The target is MgtE-like protein from Thiocapsa, possibly one domain of the full protein, and the binder is a 65-residue minibinder.

Target: MELMNNTLNPSQQFTAPVASESRSDESAEQVAVTVRRACGRGEYDAARLRFLRLREPSQVQLLGDIPRSEAVRLAGGLPSYTVARLCERVPKTLRRAIVQALPEGKRHGVSVILDYRRRI

Starting binder: QPMSEEEARLILKANKYLLKQLKKNPKVLKVAMEELKDYAAKNPIFMELYKEAKKAYIEAVKAQQ

The two are predicted to dock like this:
């Protein structure tokens, strides 16, 4: 049952290169874990940076999978176009919570974008 | 506080495609223009897209006359 490369290698476990902090070859699952961890620590700027790496379907799924208060805070600092696109795909109750929590000027801007996109 | 190059590229991509879809609506173009102005203050990579949004906004306002 012991295969050389299928078990934990003690030297590999603690000798991983730490010079690669800003890598783009993380899987979507790894990115989502990083986002959830950052949100739990209140580090929303870091969370948004990682969140923006996700494809839109994964972004929508992640917003639905985390606590509402965290999803609202995460979304509130995203670009207005990104917020509008996400709001079109998330459940109505989450969409309303996100929009209502935006600063007044940004809420207006997102609402303008949503109204435009609804007409086409 | 400067924006990272990766963050800037992701935001630029999102705004670029949306701007192409929105070019006739002055209310939406104003939102795009103002947000891109703020991004351009943080990273010059946004300056060209900001100028495009501003031109489109001015043209859309004139077309409403």

No laboratory measurements stand behind what follows: the structures and the effects on binding are all computed.

### E35Q on helix 2

The starting design is the first parent sequence. What happens if the binder's E35, in helix 2, becomes glutamine, which is similar in size but has no charge?

Prediction: the edit is expected to diminish binding, so the parent sequence stays. E35 lies against the target's P79 and S80, and its side chain hydrogen-bonds to both the backbone and the side chain of S80. With Q35 the model is too uncertain to say which contacts survive. A likely reason is that the negative charge helps here.

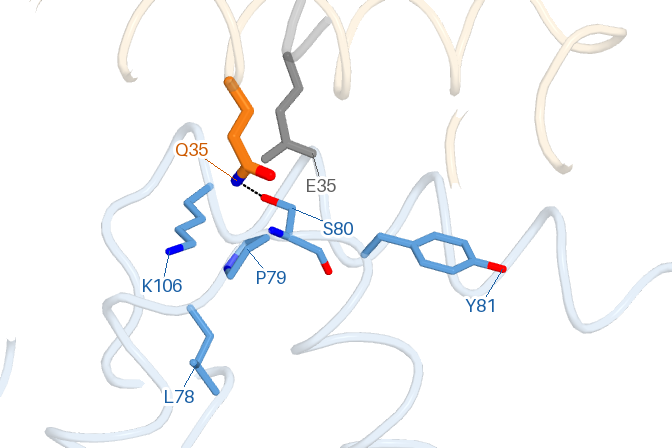
The E35Q edit near the target's L78, P79, S80, Y81 and K106, with the old side chain in gray, the new one in orange and target residues in blue. Throughout, dashed lines are the polar contacts of just the one model drawn; the discussion ignores those that don't recur across predictions.

### L18N on helix 1

L18 sits in the binder's helix 1, against the target's Y81. Does a greasy side chain suit this spot, or would the polar amide of asparagine do better?

Prediction: the edit is predicted to boost binding by a large margin, and L18N is carried forward. N18 keeps the contact with Y81 and adds a hydrogen bond to the target's T82. The gain probably comes from pairing a polar side chain with a polar neighbor while still touching the aromatic ring.

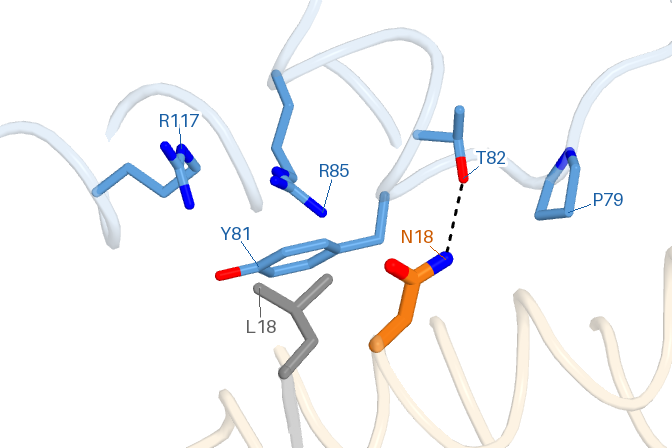
The L18N edit near the target's P79, Y81, T82, R85 and R117.

### A14E on helix 1

A14 is a small helix 1 residue at the edge of the contact area. Could a longer, negatively charged glutamate find something to do there?

Prediction: affinity increases strongly in the model, so A14E joins L18N in the parent sequence. A14 makes only a marginal contact with the target's P79, while E14 reaches R55, and opposite charges plausibly favor that pairing. The binder also shifts: E7 gains a salt bridge with the target's R50, while E6 loses its own with R53 and N18 loses its hydrogen bond to T82. The gain therefore can't be pinned on E14's contact alone.

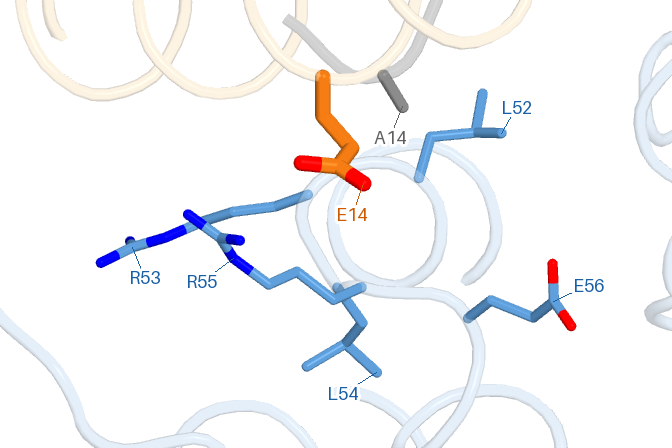
The A14E edit near the target's L52, R53, L54, R55 and E56, with the old binder laid onto the new pose.

### N25H in the loop

N25 lies in the loop between helices 1 and 2, touching the target's Y116. Would histidine, a larger ring, make more of that aromatic neighbor?

Prediction: the edit is predicted to be severely damaging, and N25 stays. H25 still touches Y116, but the binder moves. E14 gains a salt bridge with the target's R85, while M3 loses its contact with L49 and E7 its salt bridge with R50. The bulkier ring may be hard to fit in this loop.

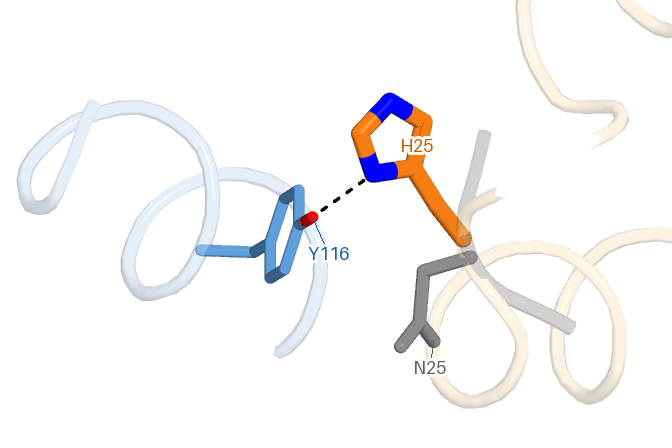
The N25H edit beside the target's Y116.

### V28A on helix 2

V28, near the start of helix 2, rests against the target's I113 and Y116. How much does its modest bulk matter if alanine takes over?

Prediction: the modelled interaction gets weaker, and the parent sequence is unchanged. A28 leaves only faint contact with V112 and I113 and none with Y116. N18 picks up a hydrogen bond to the target's R85, yet that doesn't make up the difference. Lost nonpolar contact is the simplest explanation.

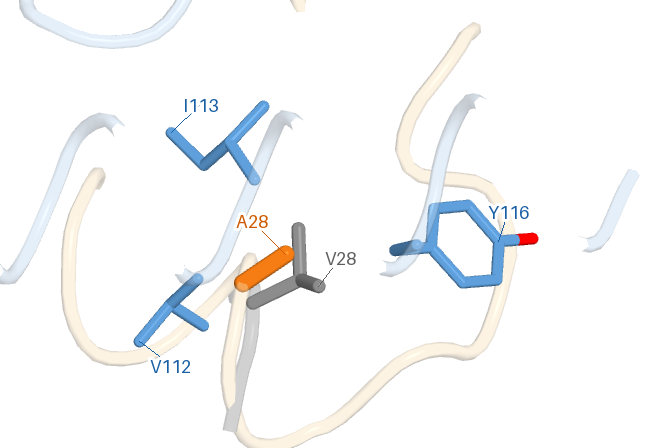
The V28A edit near the target's V112, I113 and Y116.

### Q21K on helix 1

Q21 is near the end of helix 1 and has no steady target contact in the current parent sequence. Does giving it a positive charge change anything?

Prediction: the edit is tolerated, with essentially no change in predicted affinity, and it is not carried forward. K21 finds no steady partner either. N18 loses its contact with the target's Y81 in this model, but the overall result barely moves. A side chain with little to hold has little to lose.

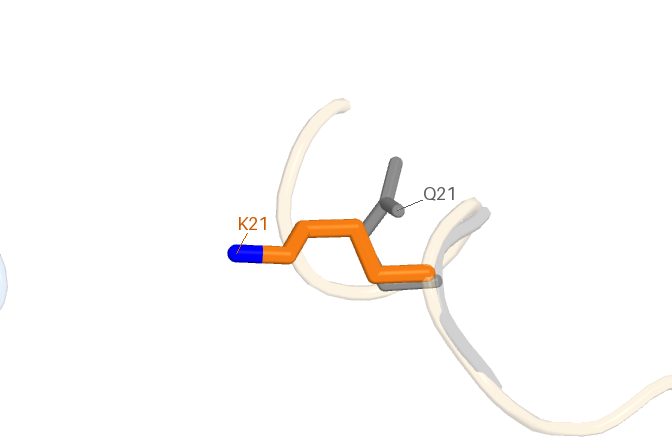
The Q21K edit, with no target residue close enough to be drawn.

### E7Q on helix 1

E7, in the first half of helix 1, forms a salt bridge with the target's R50. What if glutamine keeps the approximate size but drops the charge?

Prediction: the edit is predicted to diminish binding, so E7 remains. Q7 leaves R50 and touches R53 instead, with no salt bridge. Elsewhere, N15 loses contact with the target's L52 and V31 with I113. Losing the charge pairing without gaining nonpolar contact is a reasonable explanation.

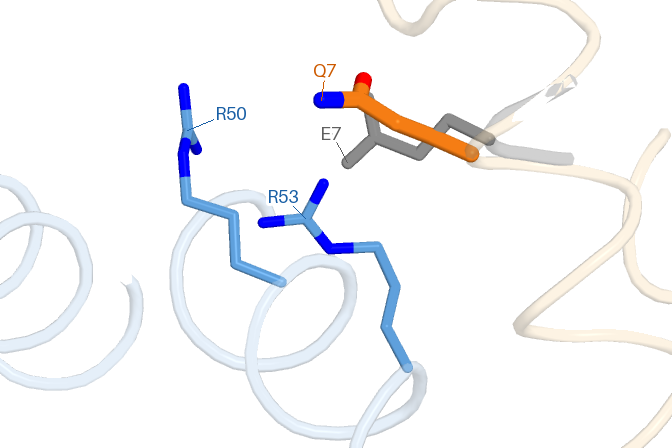
The E7Q edit near the target's R50 and R53.

### N25D in the loop

Back to the loop at N25, this time with aspartate, which is close to asparagine in size but negatively charged. Does the charge matter beside Y116?

Prediction: it makes almost no difference to modelled binding, and the parent sequence keeps N25. D25 touches the target's Y116 just as N25 does. Alongside the histidine result, this hints that size matters more than charge at this position.

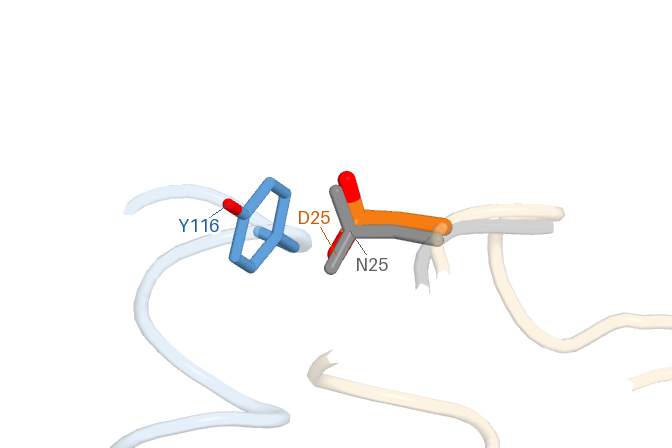
The N25D edit beside the target's Y116.

### A32G on helix 2

A32 sits in helix 2 and only grazes the target's Y81. Can its single methyl group be removed?

Prediction: the edit is predicted to be damaging, and A32 stays. G32 has no steady target contact, and the binder shifts: E7 gives up its salt bridge with R50 and ends up near the target's D45, which is also negative. Because A32 touches so little, the cost may come from glycine making the helix more flexible.

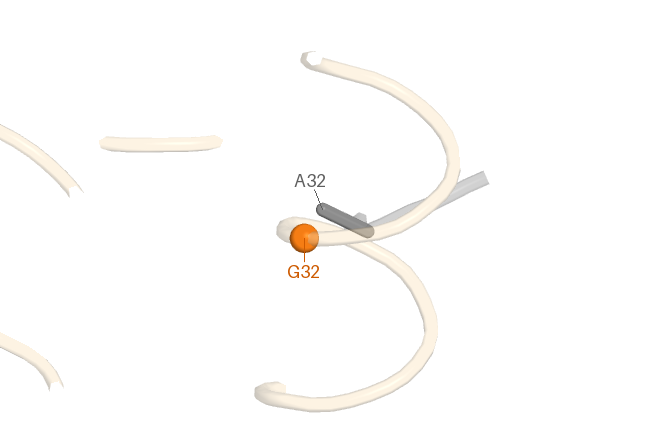
The A32G edit, with the old binder laid onto the new pose and no target residue close enough to be drawn.

### Y39F on helix 2

Y39, toward the end of helix 2, touches the target's P79. Phenylalanine keeps the ring but removes the hydroxyl. Is the ring enough?

Prediction: predicted affinity decreases sharply, so the tyrosine is kept. Y39 also hydrogen-bonds to K106 and to the backbone of G77 and L78. F39 keeps only the contact with P79. The lost hydrogen bonds are the likely cause, since the ring itself is still in place.

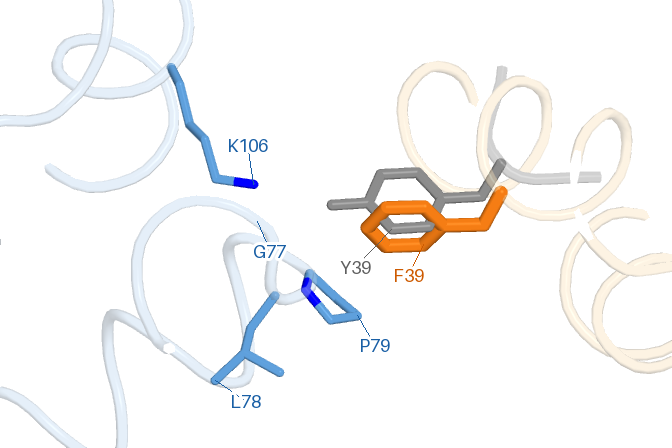
The Y39F edit near the target's G77, L78, P79 and K106.

### E35R on helix 2

E35 returns, now changed to arginine, which is longer and carries the opposite charge. Can this site accept a positive side chain?

Prediction: the edit is expected to be highly damaging, and E35 stays. In the current parent sequence, E35 hydrogen-bonds to S80 and forms a salt bridge with the target's K106. The R35 model is too unsure to give reliable contacts. Still, placing a positive charge near K106 should be unfavorable, in line with the milder loss for neutral glutamine.

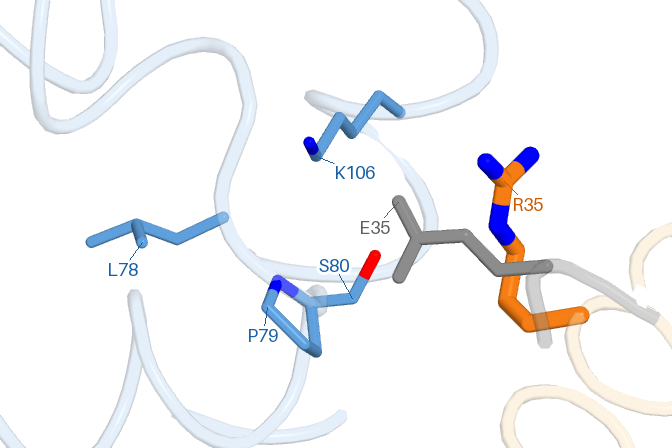
The E35R edit near the target's L78, P79, S80 and K106.

### E7F on helix 1

At position 7, what if the charged side chain gives way to a large aromatic one?

Prediction: the edit comes out about even with the parent sequence, which keeps E7. F7 gives up the salt bridge with R50 and lies against the target's D45, R48 and L49 instead. As the binder shifts, E6 regains its salt bridge with R53, while M3 loses L49. New nonpolar contact may roughly offset the lost charge pairing.

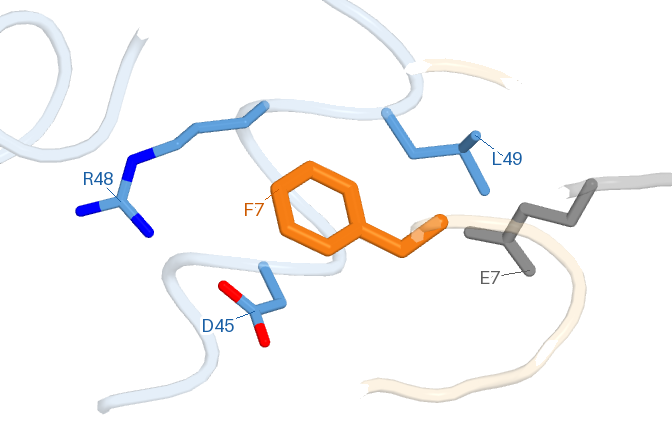
The E7F edit near the target's D45, R48 and L49, with the old binder laid onto the new pose.

### F46N on helix 3

F46 is in helix 3 and reaches the target's L49 and L52. Can a small polar asparagine stand in for it?

Prediction: the modelled interaction gets weaker, and F46 stays. N46 has no steady target contact. The binder shifts, with L10 gaining L49 and E14 gaining L52, but E7 loses its salt bridge with R50. A polar side chain is a poor replacement for an aromatic one beside two leucines.

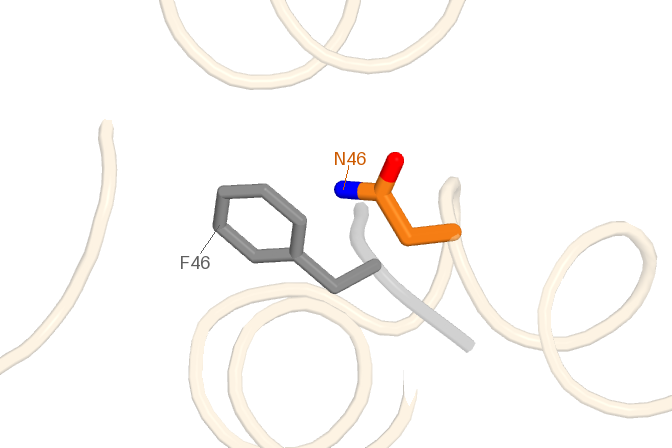
The F46N edit, with the old binder laid onto the new pose and no target residue close enough to be drawn.

### V31G on helix 2

V31, in helix 2, lies against the target's G109, V112 and I113. What happens when its side chain is removed altogether?

Prediction: the edit is predicted to diminish binding heavily, so V31 is retained. G31 makes no steady contact with the target, and the binder's position changes. Losing the nonpolar side chain probably accounts for much of this, though added helix flexibility could contribute.

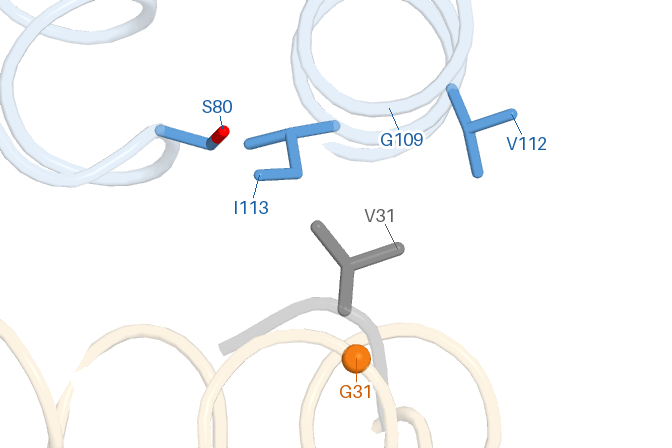
The V31G edit near the target's S80, G109, V112 and I113.

### L22M in the loop

L22 starts the loop after helix 1 and touches the target's Y81. Does methionine, also nonpolar but more flexible, serve as well?

Prediction: the swap is tolerated, with predicted affinity about level, and L22 is kept. M22 holds the contact with Y81. The binder shifts, costing E7 its salt bridge with R50 and bringing it near D45, yet the overall result hardly changes. One nonpolar side chain seems to substitute for another here.

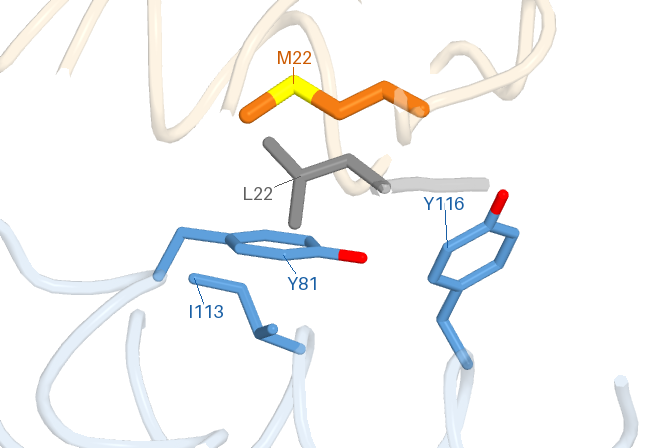
The L22M edit near the target's Y81, I113 and Y116.

### E7L on helix 1

Position 7 once more: how does leucine, nonpolar but smaller than phenylalanine, compare with the parent's glutamate?

Prediction: the edit is predicted to be advantageous, and E7L enters the parent sequence alongside L18N and A14E. L7 trades the salt bridge with R50 for contact with the target's D45, R48 and L49. L10 also gains L49 and L52, while E14 loses R55. Nonpolar contact with L49 plausibly helps, but F7 touches the same three residues, so these contacts don't explain why leucine does better.

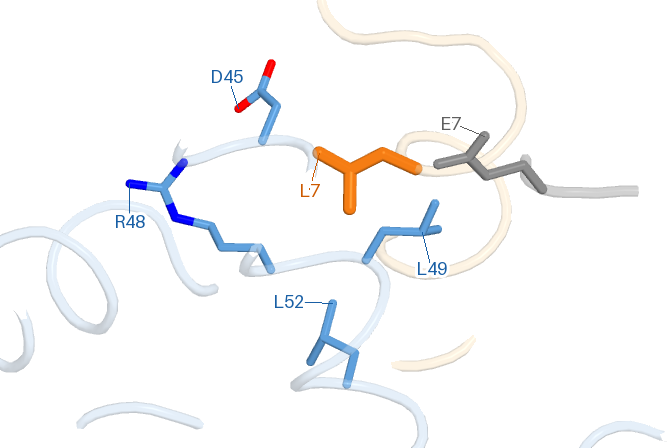
The E7L edit near the target's D45, R48, L49 and L52, with the old binder laid onto the new pose.

### N18D on helix 1

N18 now touches Y81 and hydrogen-bonds to T82. Would aspartate, almost the same size but negatively charged, do the same job?

Prediction: the edit is predicted to be severely damaging, and N18 stays. D18 loses both contacts and only brushes the target's L8. The binder shifts, and E14 loses its hydrogen bond to T82 as well. One possible reason is that a second negative charge, one helical turn from E14, is unwelcome.

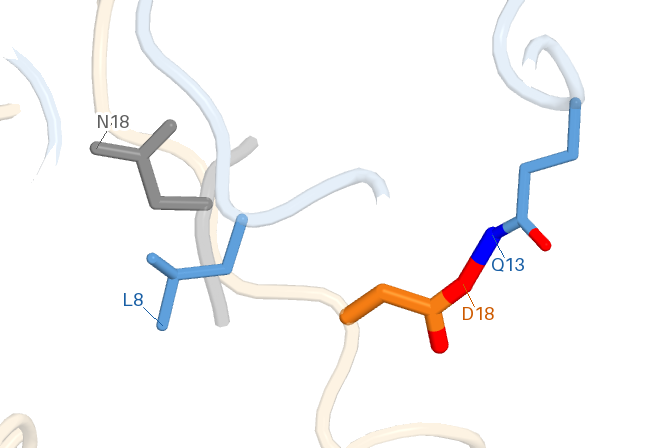
The N18D edit near the target's L8 and Q13, with the old binder laid onto the new pose.

### The final design

The best design overall carries L18N, A14E and E7L, and is predicted to bind far better than the starting binder.

Final binder: QPMSEELARLILKENKYNLKQLKKNPKVLKVAMEELKDYAAKNPIFMELYKEAKKAYIEAVKAQQ

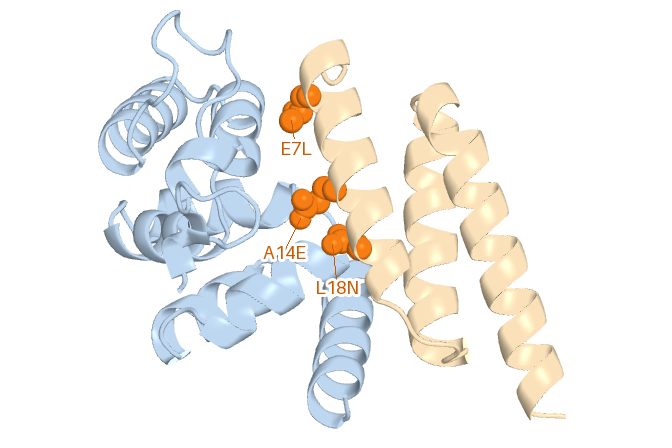
The whole final complex, with the target in pale blue, the binder in pale orange and the side chains that differ from the start as orange spheres.

### What this target wants from a binder

The predictions favor a binder whose helix 1 puts a nonpolar side chain at position 7, near the target's L49, with leucine ahead of phenylalanine. Further along, they favor glutamate at 14, which in the final model reaches T82 and R85, and neutral, polar asparagine at 18, beside Y81 and T82. Glutamate at 14 arrived with a shift of the whole binder, so its own share is uncertain.

On helix 2, V28 and V31 supply nonpolar bulk against the patch around G109, V112, I113 and Y116. E35 should keep its negative charge near S80 and K106, and Y39 its hydroxyl. F46 on helix 3 is best left aromatic, as far as its one edit shows.

The loop is more forgiving: position 22 accepts leucine or methionine, and position 25 accepts asparagine or aspartate but not histidine. What the predictions advise against is trimming the helix 2 valines, putting glycine in that helix, reversing the charge at 35, or placing a negative charge at 18.